The target is a PTS EIIB type-3 domain-containing protein from Bacilli, a member of a family involved in bacterial sugar uptake. The site on it combines a glycine-rich loop, the helix that follows, and neighbouring loops and helical turns.

Target sequence: MKVLLACGGGMSSSILAENLVAEAKKNGDEDFYMEATGTEAVGLKMQQEDWDALLLAPQVSFRKAHLQKEADAKGIPLIPIEGVLYTPMGIPDLYRLVKESVGK

The starting design is a 79-residue minibinder: SIGRRLLRRAFLRARRVFPRIPPSERRRVAREIVREILGRFLEAEARRLGFDVPDYVELEIDFFVYMVLYFYAEWERAQ

All structures and changes in binding described here are computed, and none has been checked by experiment.

The first trial is Met67Ala, in the binder's third helix. The starting design cannot be placed reliably on the target, so Met67 has no contacts to report. What is the net effect on binding?

Result: A predicted gain, and Ala67 is carried forward. It rests against the target's Pro88, where a long methionine may have left too little room for the helix to settle.

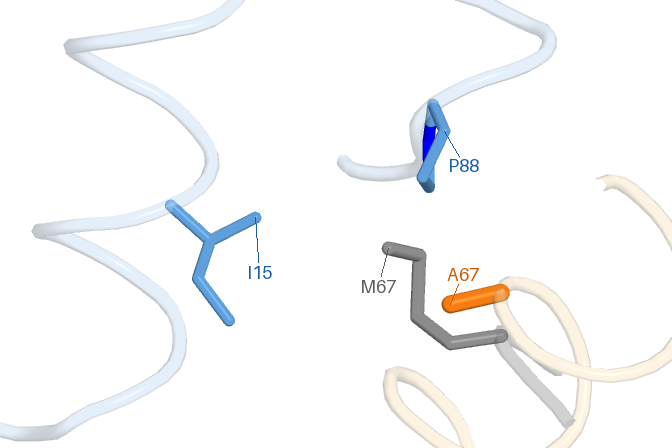
Met67Ala near target Ile15 and Pro88, with the old side chain gray, the new one orange and target residues blue. The close-ups each come from a single predicted structure, whose polar contacts are dashed; the text counts only contacts that most of the models share.

Asp62, on the same helix, makes no consistent contact with the target. Does Asp62Tyr reduce the binder's affinity?

Result: Yes, predicted affinity falls sharply, and Asp62 stays. The variant has no dependable position on the target, so there are no contacts to explain the loss.

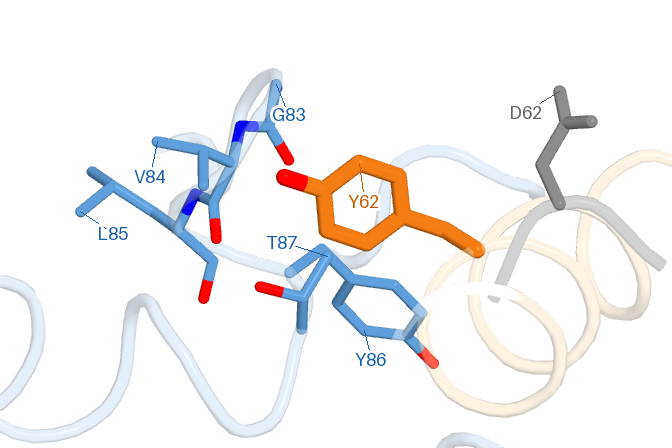
Asp62Tyr laid onto the earlier design's pose, beside target residues Gly83 through Thr87.

The binder's Phe63 nestles among target Ser12, Ile15, Tyr86, Thr87 and Pro88. Is Phe63Ser worth making for tighter binding?

Result: No, it is predicted to bind far worse and is dropped. The complex loses its defined arrangement, probably because a small, polar serine cannot fill the space the ring occupied.

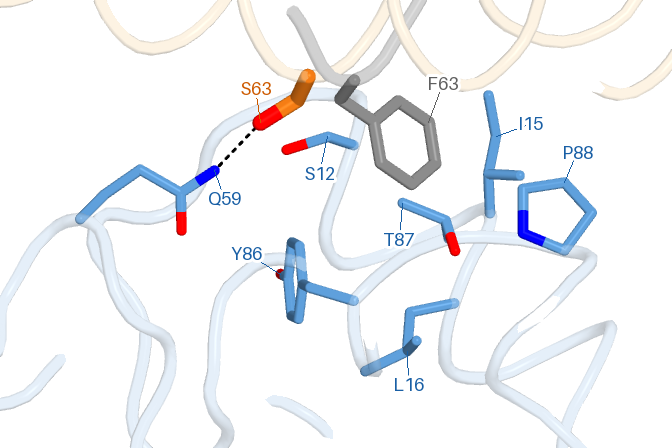
Phe63Ser among target residues including Ser12, Ile15, Tyr86 and Pro88.

Next door, Phe64 lies against target Met11, Ser12 and Ile15. Does Phe64Arg outperform the best design so far?

Result: No, its computed binding is far poorer, so Phe64 remains. No reliable docking emerges, which suggests that this largely greasy patch accommodates a charge badly.

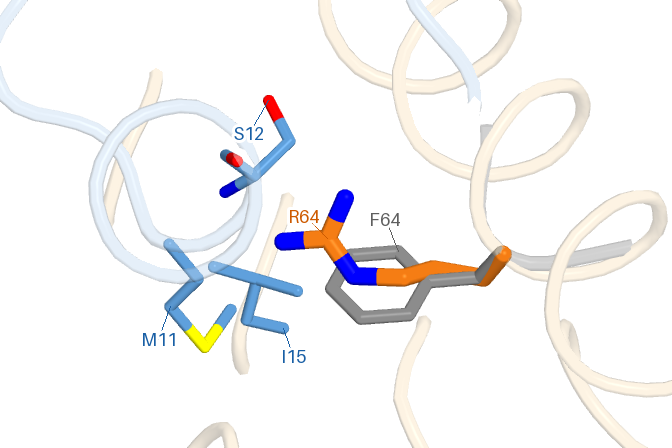
Phe64Arg laid onto the earlier design's pose, with target Met11, Ser12 and Ile15.

Farther along the third helix, Phe71 touches the target's Pro88. What would you expect from Phe71Tyr?

Result: Expect stronger binding, and Tyr71 is kept. It holds on to Pro88 and adds a hydrogen bond to target Asn19. The new hydroxyl appears to reach a polar partner without displacing the ring.

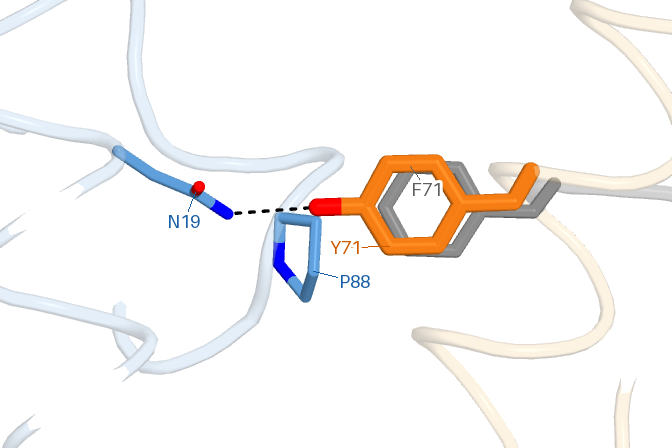
Phe71Tyr with target Asn19 and Pro88.

Phe63Leu replaces the binder ring that meets target Ser12, Ile15, Tyr86, Thr87 and Pro88. How does binding change overall?

Result: A net loss is predicted, and Phe63 stays. Leucine reaches only Tyr86, and among other shifts the binder's Glu60 loses a hydrogen bond to the backbone of target Ser12. Being hydrophobic is apparently not enough here.

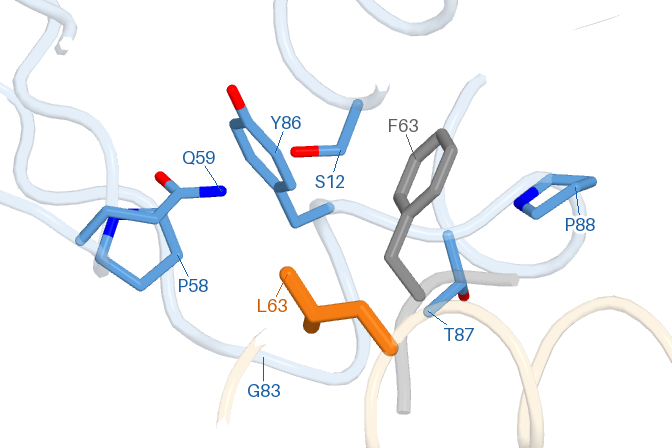
Phe63Leu with nearby target residues including Ser12, Gln59, Tyr86 and Pro88.

Phe64Leu makes the same replacement at the binder position covering target Met11, Ser12 and Ile15. Does it lower affinity?

Result: No, modelled affinity is about the same, though Phe64 is retained. Leucine touches only Met11, which gains a contact with binder Leu7 and loses those with Ile2, Leu42 and Glu45. A smaller hydrophobic side chain seems adequate here.

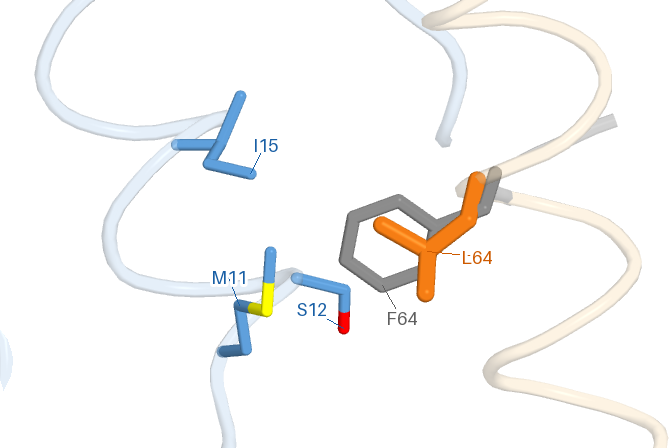
Phe64Leu beside target Met11, Ser12 and Ile15.

The binder's Asp62 still has no steady partner on the target. With Tyr71 in place, is Asp62Tyr worth synthesizing?

Result: Yes, it is predicted to bind far better and becomes the best design so far. Tyr62 lies against target Gly83, Val84 and Thr87 and hydrogen-bonds to the Val84 backbone. Elsewhere, binder Tyr56 gains a hydrogen bond to the backbone of target Gly9, while binder Glu45 loses one to that of Met11.

Only Phe71Tyr separates this variant from the earlier Asp62Tyr trial. Perhaps Tyr71 steadies the helix in a position that Tyr62 can exploit. The value of a replacement can depend heavily on the rest of the sequence.

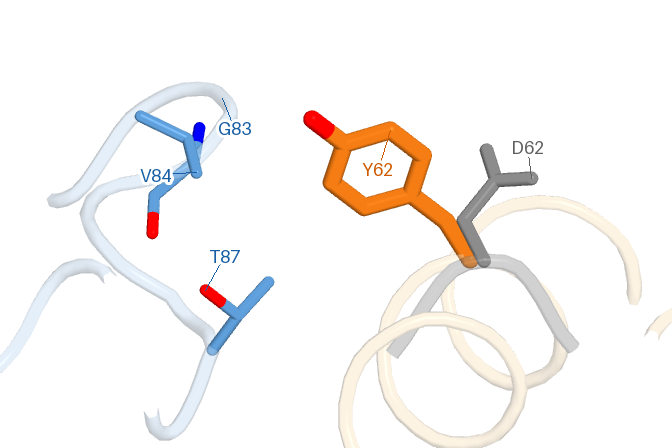
Asp62Tyr with target Gly83, Val84 and Thr87.

Phe64Asn puts a small amide where the binder's ring meets target Met11, Ser12 and Ile15. Does it beat the best design so far?

Result: No, it falls far behind in the prediction and is set aside. Asn64 only grazes Met11. Taken with the arginine and leucine trials, this points to a need for nonpolar bulk at position 64.

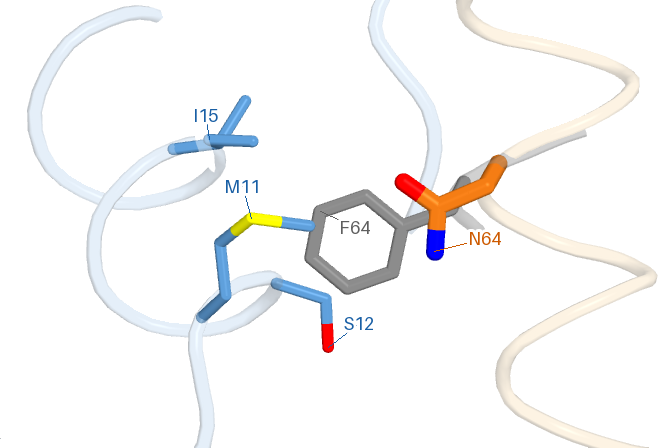
Phe64Asn facing target Met11, Ser12 and Ile15.

The binder's Phe63 now contacts target Leu16 as well as Ser12, Ile15, Tyr86, Thr87 and Pro88. What should we expect from Phe63Ile?

Result: Expect much weaker binding, so Phe63 remains. Isoleucine keeps only the Tyr86 contact, and binder Tyr56 loses its hydrogen bond to target Gly9. A branched aliphatic side chain probably cannot span this pocket as a flat ring does.

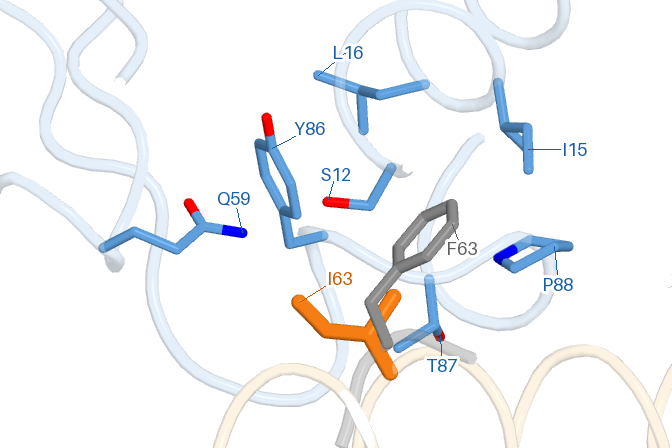
Phe63Ile among target residues including Ile15, Leu16, Tyr86 and Pro88.

In the binder's first helix, Arg4 leans on target Ile15 and forms a salt bridge with Glu18. What is the net effect of Arg4Asn?

Result: A large predicted loss, and Arg4 stays. Asn4 hydrogen-bonds to Glu18, but the salt bridge and the Ile15 contact are gone. Charge, reach or both are likely to matter.

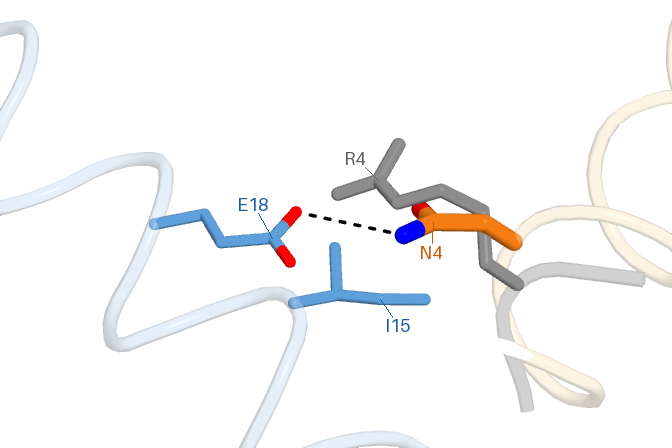
Arg4Asn with target Ile15 and Glu18.

The binder's Tyr62 covers target Gly83, Val84 and Thr87 and bonds to the Val84 backbone. Does Tyr62His cost affinity?

Result: Yes, computed affinity drops, so tyrosine is retained. Histidine touches only Gly83, and its shorter side chain presumably cannot reach far enough to make the backbone hydrogen bond.

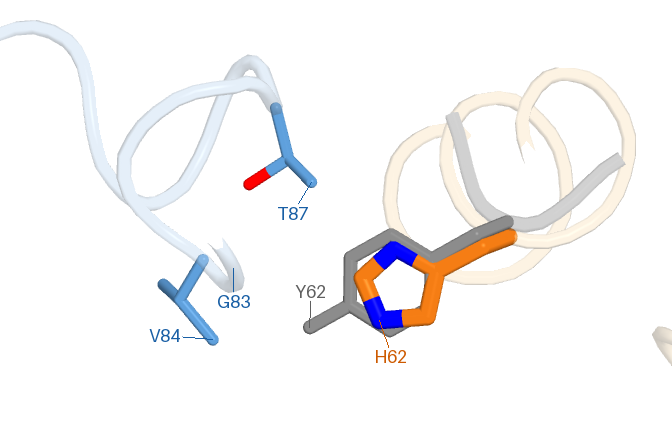
Tyr62His beside target Gly83, Val84 and Thr87.

Phe63Tyr adds a hydroxyl to the binder ring seated among target Ser12, Ile15, Leu16, Tyr86, Thr87 and Pro88. Is it a good candidate for tighter binding?

Result: No, it is predicted to bind far worse and is dropped. The ring keeps its partners except Leu16, but binder Tyr62 loses its Val84 hydrogen bond and Thr87 contact, and binder Tyr66 parts from target Met89. Making room for the hydroxyl may nudge these neighbours out of place.

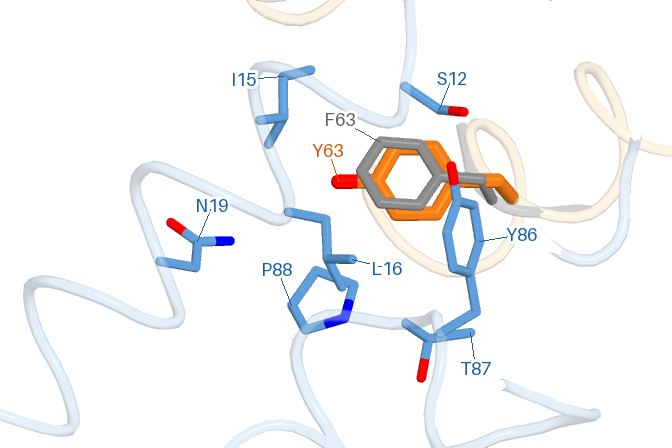
Phe63Tyr with target residues including Ile15, Leu16, Asn19 and Tyr86.

Leu59, in the binder's third helix, sits against target Pro58 and Gln59. Does Leu59Ile outperform the best design so far?

Result: No, its modelled binding is weaker, and Leu59 stays. Isoleucine touches the same residues, and binder Glu45 even gains a hydrogen bond to the backbone of target Met11, so the contacts do not explain the result. Branching close to the backbone may suit the helix less well.

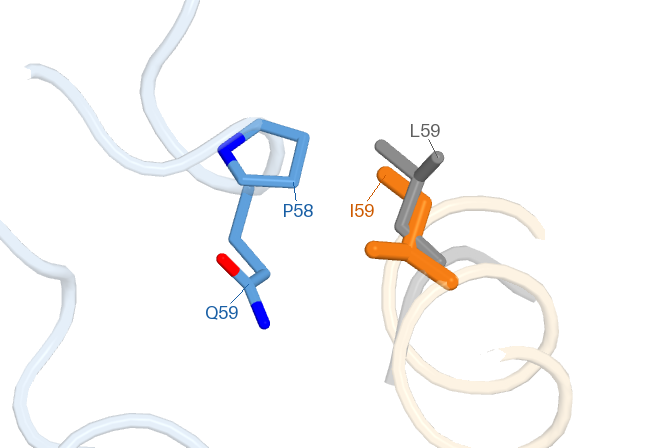
Leu59Ile against target Pro58 and Gln59.

The binder's Glu60 hydrogen-bonds to target Ser12 and Gln59 and also lies against the latter. What would you expect if Glu60Gly were applied?

Result: Expect far weaker binding, so Glu60 is kept. The variant cannot be placed with any certainty. Glycine has no side chain to make those bonds, and its flexibility may also loosen the helix.

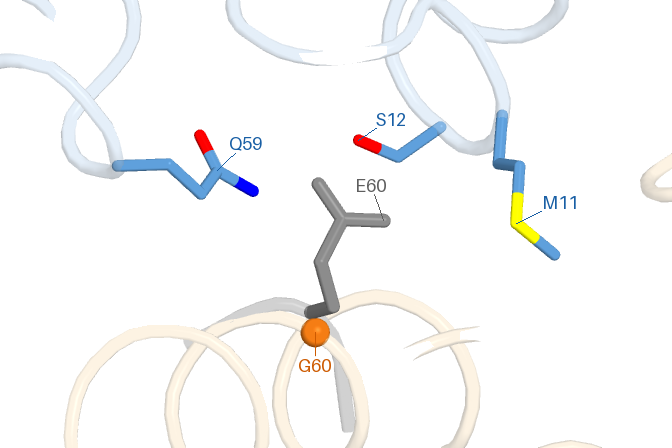
Glu60Gly laid onto the earlier design's pose, near target Met11, Ser12 and Gln59.

Leu59His brings a polar ring to the binder position touching target Pro58 and Gln59. What happens to binding on balance?

Result: Essentially no change is predicted, and Leu59 remains. Histidine keeps the same partners, although binder Phe51 loses touch with target Gly8. This spot does not seem to demand a purely hydrophobic residue.

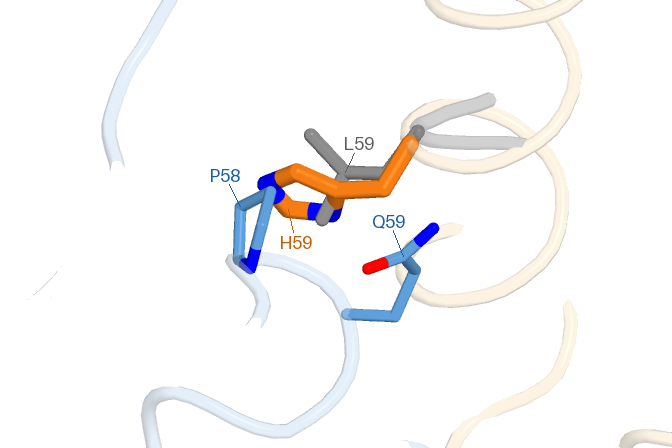
Leu59His with target Pro58 and Gln59.

Arg4Lys changes the binder side chain that touches target Ile15 and pairs with Glu18. Does it reduce affinity?

Result: No, predicted affinity is about level, and Arg4 stays. Lysine lies along Ile15 and Glu18 and preserves the salt bridge, supporting the idea that a long, positive side chain is what counts.

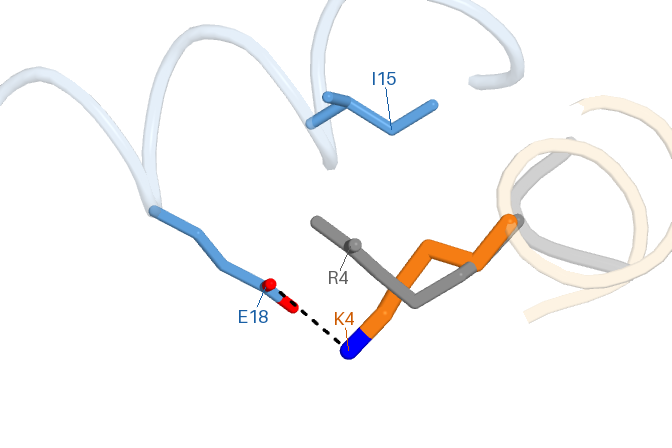
Arg4Lys beside target Ile15 and Glu18.

The best design overall is Asp62Tyr+Met67Ala+Phe71Tyr. It has a confidently modelled interface and is predicted to bind far better than the start.

Final sequence: SIGRRLLRRAFLRARRVFPRIPPSERRRVAREIVREILGRFLEAEARRLGFDVPDYVELEIYFFVYAVLYYYAEWERAQ

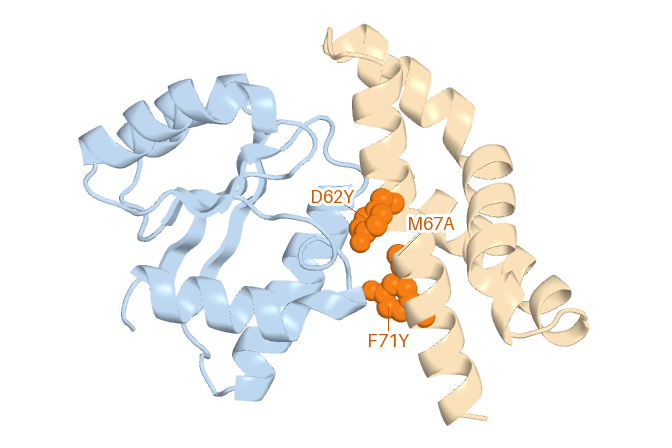
The whole final complex, with the target pale blue, the binder pale orange and the side chains that differ from the start as orange spheres.

The predictions favor a binder whose third helix carries most of the interface. At its centre they prefer phenylalanine at position 63, bridging the target's Ser12, Ile15 and Leu16 and its Tyr86 to Pro88 stretch. Binder position 64 calls for a hydrophobic residue, phenylalanine or leucine, against target Met11, and position 67 does better with a small alanine than with methionine beside target Pro88.

Around that core, they favor side chains that reach polar partners on the target: Glu60 for Ser12 and Gln59, Tyr71 for Asn19 and, with Tyr71 present, Tyr62 for the Val84 backbone. Arginine or lysine at binder position 4 pairs with target Glu18, and position 59 accepts leucine or histidine.

The binder choices predicted to weaken binding are serine, leucine, isoleucine or even tyrosine at 63, arginine or asparagine at 64, glycine at 60, histidine in place of Tyr62, isoleucine at 59, and a short, neutral asparagine at 4.